# Designing a minibinder against the 3-isopropylmalate dehydratase small subunit

The target is the bacterial 3-isopropylmalate dehydratase small subunit.

Target sequence: MTNPIITGIVATFDRDNIDTDQIIPTEYLKSIKKFGFGDFLFDGWRYLDEGRLDMVSDERSKNHEFILNKEPYTNSEILLTRDNFGCGSSREHAVWALRDFGFKAVIASSFGDIFYNNCFKNSVLPIILTKDEINHLFEICSSSPTNFEIDLMKKNIMFDDESSYSFDVKESLLDRIVNNLDDVDITLKHKNHIEAFEQTRRTQRPWLFDYSN

Starting binder: PEFFYYGNTIIVRFPPSVDSDEFRRLFREYKREAKEYYRPLGYIVLYKTRYIDGRYYIIFFLVN

Folding the sequences together gives this model.
Amino acid sequence: MTNPIITGIVATFDRDNIDTDQIIPTEYLKSIKKFGFGDFLFDGWRYLDEGRLDMVSDERSKNHEFILNKEPYTNSEILLTRDNFGCGSSREHAVWALRDFGFKAVIASSFGDIFYNNCFKNSVLPIILTKDEINHLFEICSSSPTNFEIDLMKKNIMFDDESSYSFDVKESLLDRIVNNLDDVDITLKHKNHIEAFEQTRRTQRPWLFDYSN
Amino acid sequence: PEFFYYGNTIIVRFPPSVDSDEFRRLFREYKREAKEYYRPLGYIVLYKTRYIDGRYYIIFFLVN
């Protein structure tokens, strides 16, 4: 009924113990809003200036060494990291920041317990793999930008055309994720984008003409 | 399906008659064909999928 596969560009965070303060600084928790936290995601690593609640990302001095400020990772939807992601103080705002930035899944060897449960409440899929599997996925991603595909029905992560890893998750928790993968924002947010989209419409696959040479 | 492109982005919009099972088959087919064509030309082929207003999409990003 909905999209059964999460696909996305993988952003790699090659470190243990990324805590909720690093994911979203405490000063941004004063907001009573439940949206717009994506501009504050990883604030301390992402920006060179001090931020305020009334600033948006375009007003910030970006740290261009930070992966989420680099193409194509500005469009990342899957986060790959190591041990104990989301440790530290319990706060649902950390998951809101991830979701609002565009992340649909996080792959790690372990999570902070409360953070793990907060992910399901907010349509972000936390996936636990073994440390050896995590090491291998980092190797896959090390040479170039990479896609993963996460099949929600088969419960596996496909990281190349022929290879996958299985993951375990309670079906009741997974059900919270499965029916909320719609994203109407891409085609409706920008009038110019919609107009360019319609101006380039074709009914033939672009690669068929050149491939058959 | 309909194909839209600008720069190194290709968007594939499937008709509403394509359901989840058929989309999974088509996605596998379209990925393979795009990779076979663009990888020899020096591109990294990245992609994402969407389901918007009853339609499936594949969005390809070609990176060189």

Every structure and every effect on binding described here is a computational prediction, not a measurement.

## The binder's first strand and helix

How does binding shift, if at all, with F to S at position 3 of the binder?

Result: It is not predicted to shift, so the starting design remains the parent. Binder F3 lies along target R202 to P206 and makes a backbone hydrogen bond with R202, whereas serine only grazes this stretch. The contacts do not explain why that loss is tolerated.

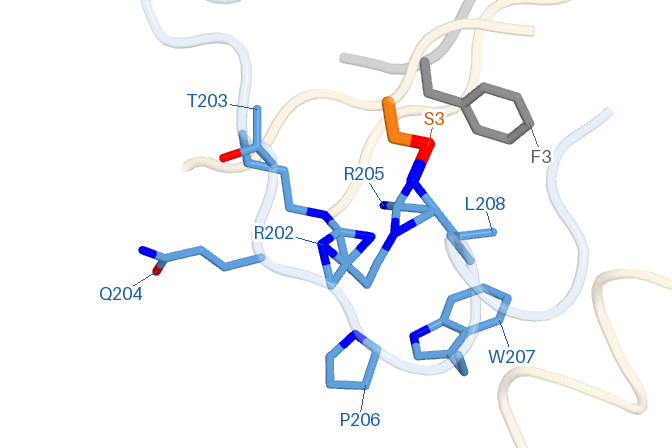
F to S at position 3 beside target R202 to L208, with the old side chain gray, the new one orange and target residues blue. Dashes in these pictures mark polar contacts in a single prediction; some don't hold up in repeat predictions, and the text doesn't count them.

Could Y to L at position 30 cost the binder some of its grip?

Result: No, the modelled grip stays as before. Leucine gives up the tyrosine's hydrogen bond to target R205 but still rests against R205 and W207, so nonpolar contact may be enough at this helix position.

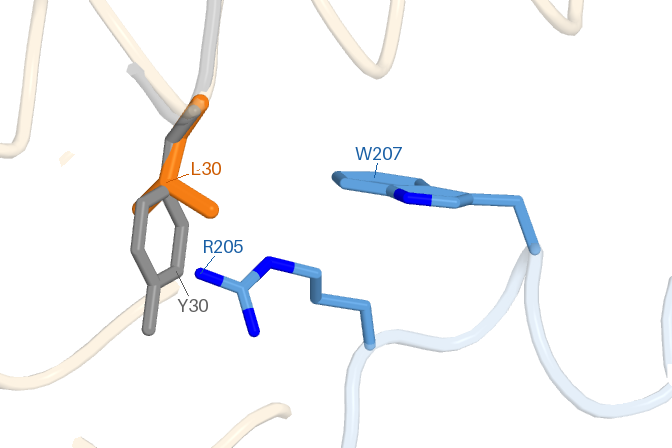
Y to L at position 30, with target R205 and W207.

Do R to E at position 13, F to D at position 27 and E to L at position 33 together strengthen binding?

Result: No, predicted binding gets weaker. In the parent, second-strand R13 sits near the like-charged target R201. On the helix, F27 covers target T7 and E149, while E33 forms a salt bridge with target R205 and a hydrogen bond with W207. The variant cannot be placed reliably on the target, so repulsion between the new aspartate and E149 is only a guess.

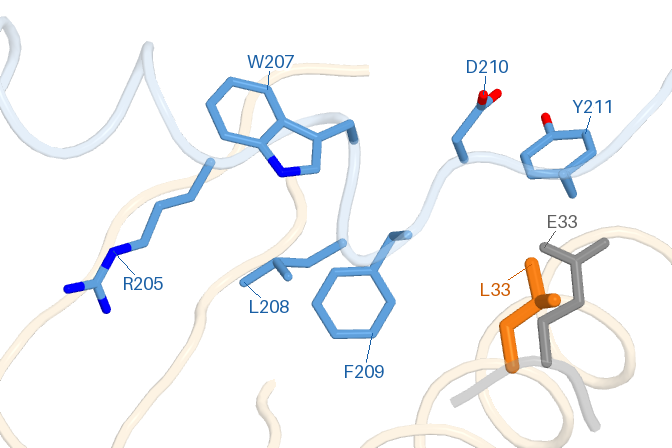
E to L at position 33, with target R205 and W207 to Y211.

Does combining R to E at position 13, Y to L at position 30 and I to T at position 44 enhance affinity over the parent?

Result: No, computed affinity is comparable. Binder E13 finds no lasting partner, L30 stays against target R205 and W207, and third-strand T44 skims target P145 much as isoleucine does. Since E13 is tolerated here, it seems unlikely to explain the previous setback alone.

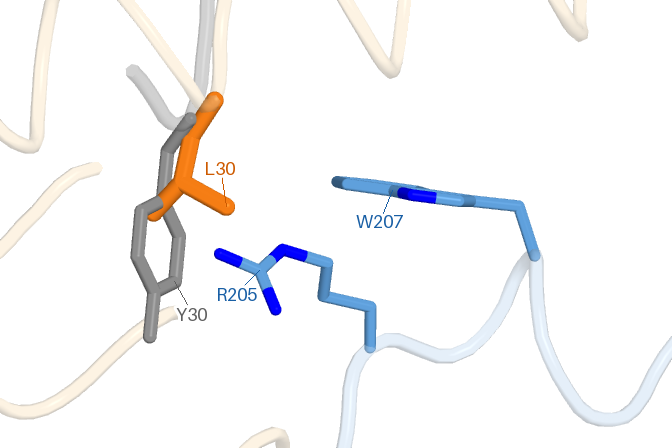
Y to L at position 30 in this combination, beside target R205 and W207.

Which way, if any, does A to F at position 34 move binding?

Result: Predicted binding does not move. Alanine touches target W207, and the larger ring reaches P206 too. However, binder Y30 loses its contact with W207 and E33 its hydrogen bond there, so gains and losses may cancel.

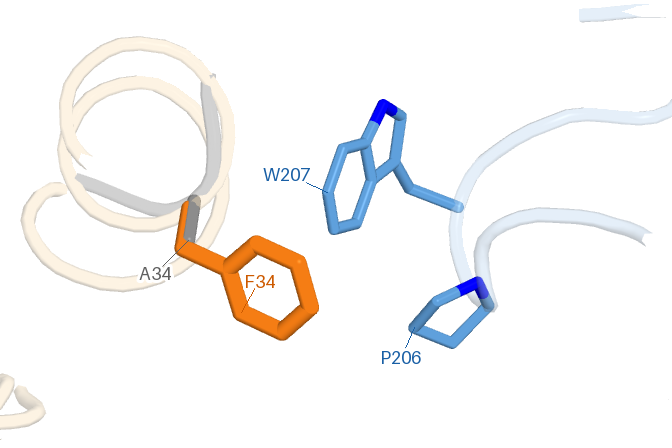
A to F at position 34, with target P206 and W207.

Might E to F at position 33 loosen the binder's hold?

Result: No, the expected hold is about the same. The salt bridge to target R205 and hydrogen bond to W207 give way to aromatic contact with W207 and Y211, apparently an even trade.

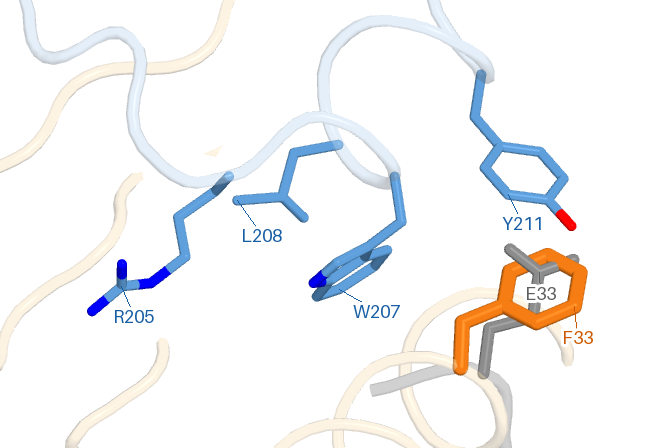
E to F at position 33 among target R205, W207, L208 and Y211.

Does Y to I at position 37 strengthen binding?

Result: No, modelled binding stays about the same. Both side chains lean on target W207 from the helix, suggesting that this contact needs no aromatic ring.

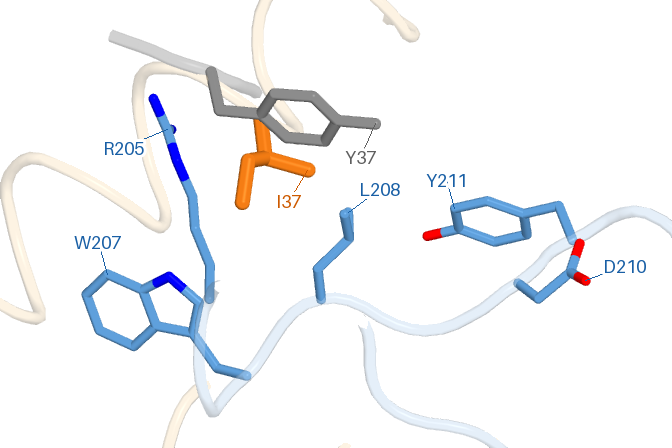
Y to I at position 37 near target W207, D210 and Y211.

Is affinity enhanced by R to A at position 24, Y to F at position 37 and D to L at position 53?

Result: No, predicted affinity is diminished. On the binder's helix, A24 loses the arginine's contact with target P4 and salt bridge with D151. Binder F37 still meets target W207, and loop residue L53 only brushes target V184, where aspartate has no steady contact. Binder Y56 also loses its hydrogen bond to target T2. Position 24 is a plausible cause, but it is not tested alone.

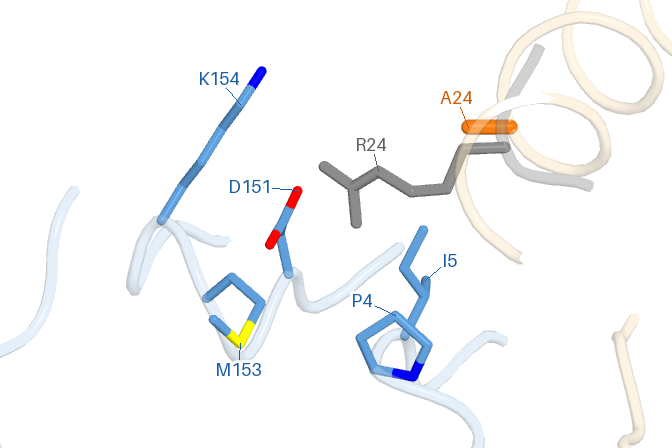
R to A at position 24, with target P4, I5, D151 and K154.

Does binding shift with E to N at position 29?

Result: No shift is predicted. The helix glutamate pairs with target R205, while neutral asparagine has no stable partner. That salt bridge appears dispensable, perhaps because binder E33 also pairs with R205.

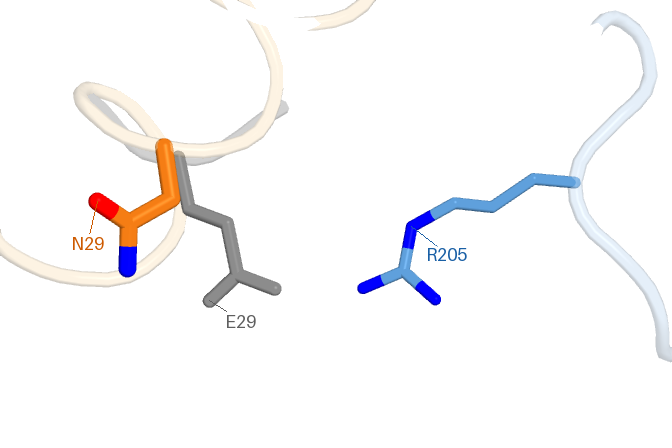
E to N at position 29 beside target R205.

Could Y to A at position 37 cost some grip?

Result: No, the computed grip stays as before, and the starting design is still the parent. Even alanine keeps contact with target W207. Together with the isoleucine variant, this suggests that size matters little here.

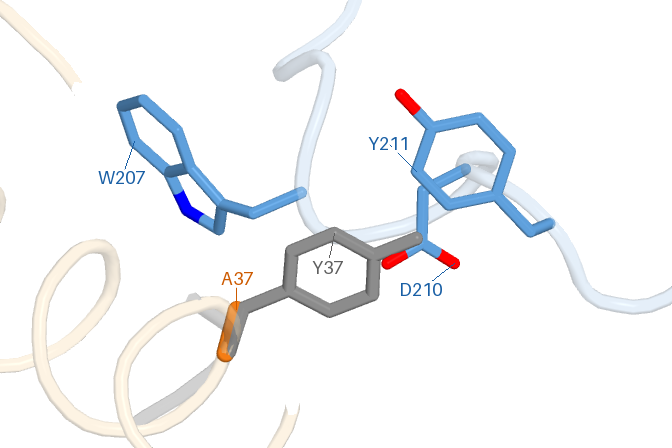
Y to A at position 37, with target W207, D210 and Y211.

## The binder's strands and the start of its helix

Does K to N at position 48 strengthen binding to the target?

Result: Yes, predicted binding is far stronger, and this variant becomes the parent. On the third strand, lysine hardly engages target T7 and E77. Asparagine settles against E77 and hydrogen bonds to it and to the backbone of target I9 and N75. Its short amide can both donate and accept hydrogen bonds, which probably suits this polar site better than a long, flexible amine. Next door, binder T49 gains a backbone hydrogen bond to target K104, although binder R50 loses its salt bridge with target D183.

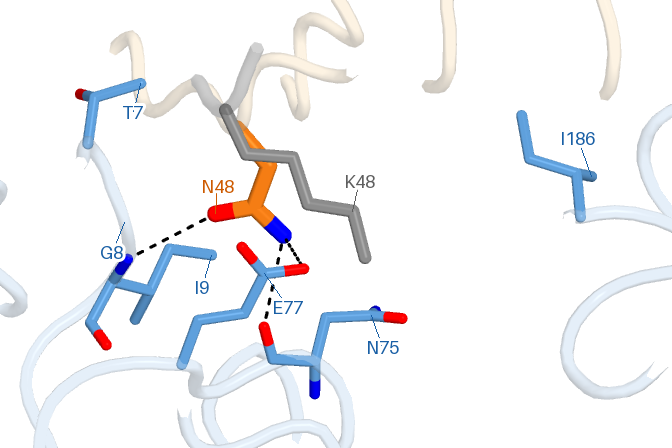
K to N at position 48 among target T7, I9, N75 and E77.

Does D to Y at position 19 enhance affinity over the new parent?

Result: No, expected affinity is comparable, and the substitution is not kept. Neither side chain at this loop position holds on to the target. Binder S20 gains a hydrogen bond to the backbone of target M1, without evident benefit.

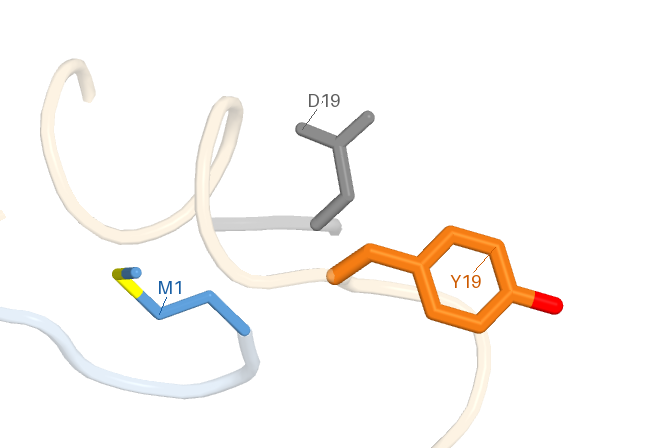
D to Y at position 19 near target M1.

How does binding respond to P to S at position 1, I to R at position 11 and R to L at position 24?

Result: Predicted binding shifts upward, and all three substitutions pass into the parent. Binder position 1 stays at the fringe of target R202 and T203. On the second strand, position 11 trades contact with target F197 for a glancing touch on L188. Binder R24, which by now rests on target I5, becomes a leucine that covers both P4 and I5. A better match to that nonpolar patch is a reasonable explanation, though no variant isolates it.

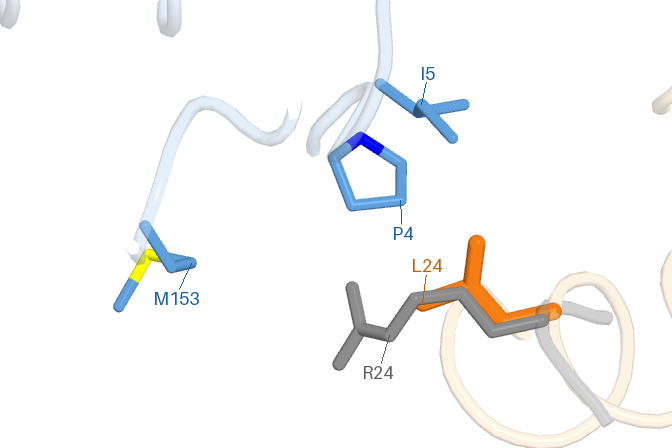
R to L at position 24, with target P4, I5 and M153.

Could F to M at position 4, Y to H at position 5 and A to G at position 34 loosen the grip?

Result: No, the modelled grip is about the same, and the parent stands. Binder position 4 leaves target Q199 for faint contact with H193 to E195, position 5 moves from target P206 to Y211, and G34 scarcely reaches target W207. The whole binder also repositions, so these changes need not be local effects.

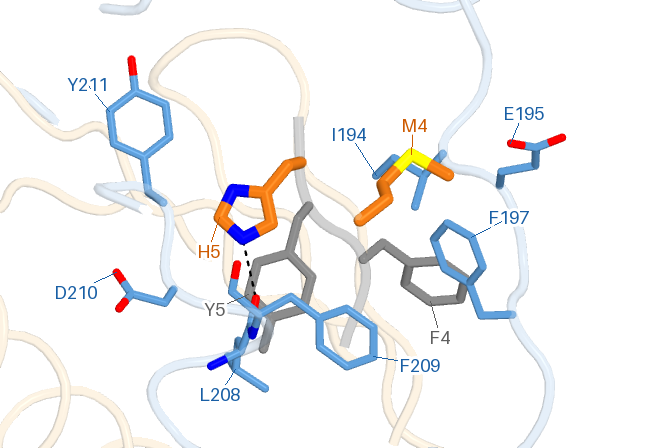
Y to H at position 5 and F to M at position 4, with target I194, E195, F197 and Y211.

Does R to M at position 50 make binding stronger?

Result: No, computed binding stays about the same, so arginine remains. On the third strand, R50 forms a salt bridge with target E77 and touches D183, but lies near the positive K104. Methionine removes attraction and repulsion alike, which may balance out, and makes only light contacts as the binder changes position.

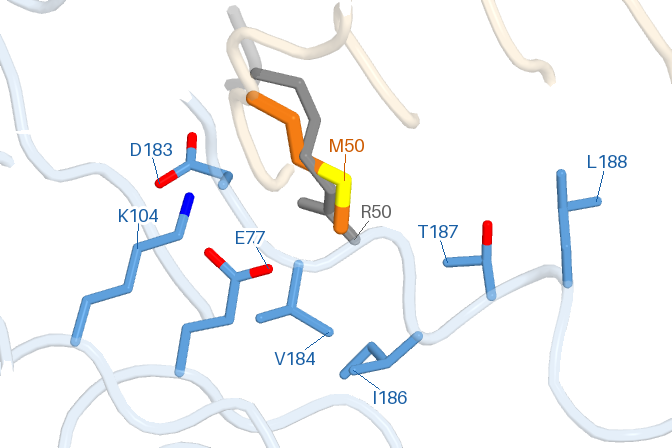
R to M at position 50 near target E77, K104 and D183.

Does a variant with Y to A at position 6, E to M at position 33 and N to Y at position 48 show enhanced affinity?

Result: No, predicted affinity is greatly diminished. Binder position 6 gains contact with target F197, while M33 stays against target W207 but loses the glutamate's polar bonds. Binder Y48 still touches target I9, N75 and E77, yet hydrogen bonds only to the N75 backbone. The binder moves, and its E29 and Y30 lose contacts with target R205. A bulky ring disrupting the asparagine's network is a likely cause, especially as phenylalanine is tolerated at position 33, but the effects cannot be separated.

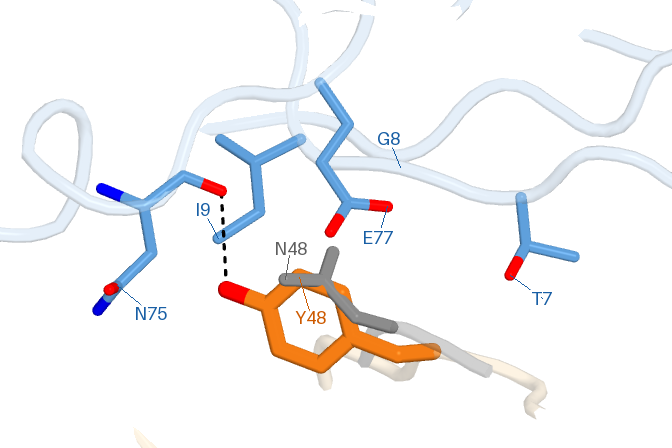
N to Y at position 48 among target I9, N75 and E77.

What shift in binding, if any, follows R to H at position 50?

Result: Modelled binding shifts upward, and this variant becomes the parent. Histidine replaces the salt bridge to target E77 with a hydrogen bond and stays against D183. Being mostly uncharged, it probably eases repulsion from target K104. Methionine also removes the charge but offers E77 no hydrogen bond, which could explain why only histidine helps.

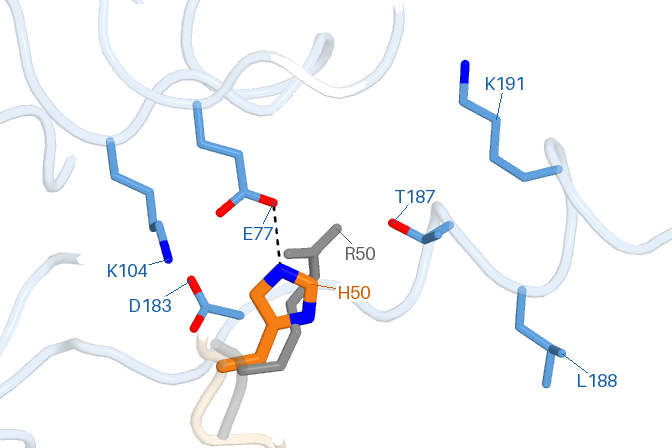
R to H at position 50, with target E77, K104 and D183.

Could Y to R at position 5 cost the binder some of its hold?

Result: No, the predicted hold stays as before, and the parent keeps its tyrosine. That first-strand ring lies against target T200, R202 and P206, whereas arginine meets Y211 instead. The new contact may offset the lost ones.

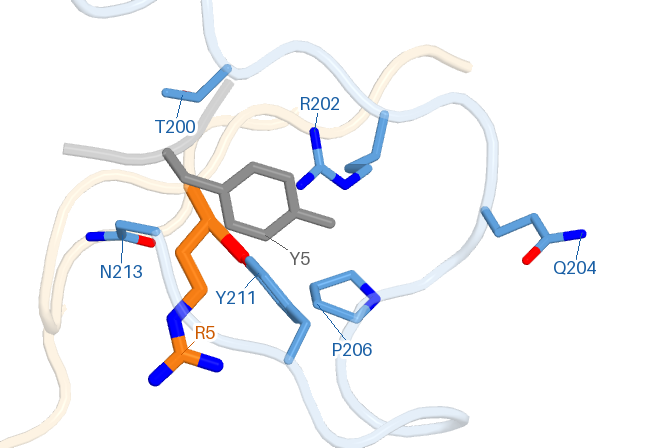
Y to R at position 5 near target T200, R202, P206 and Y211.

## The whole interface

The best design carries P to S at position 1, I to R at position 11, R to L at position 24, K to N at position 48 and R to H at position 50. It is predicted to bind far better than the starting design, and its interface is modelled with confidence.

Final binder: SEFFYYGNTIRVRFPPSVDSDEFLRLFREYKREAKEYYRPLGYIVLYNTHYIDGRYYIIFFLVN

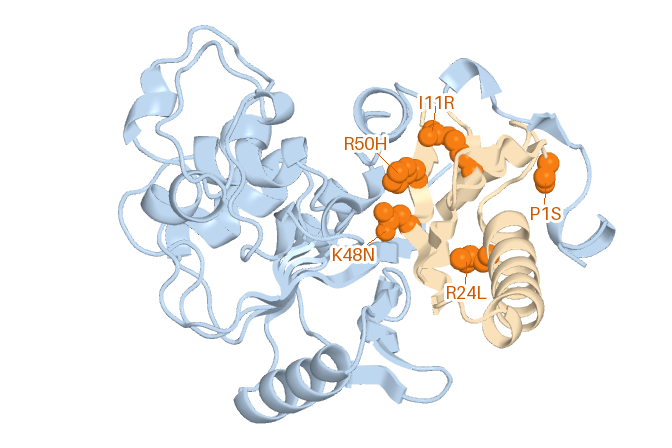
The final complex, with the target pale blue, the binder pale orange and side chains that differ from the start as orange spheres.

What does this target want from a binder? The predictions most clearly favor compact, neutral hydrogen bonding side chains on the third strand: asparagine at position 48 for target I9, N75 and E77, and histidine at position 50 for E77. They also appear to favor leucine at position 24 against target P4 and I5, though that evidence comes from a combination.

Binder L46, Y47, T49 and Y51 extend the strand's contacts, but none is varied. Around target R201 to W207, binder positions 3, 5, 29, 30, 33, 34 and 37 supply packing and polar contacts, and each accepts a single substitution with little predicted gain or loss.

The predictions argue against lysine at position 48 and prefer histidine to arginine beside target K104. More tentatively, since each appears only with other substitutions, they discourage a bulky ring at position 48, an acid at position 27 facing target E149, and trimming position 24 to alanine.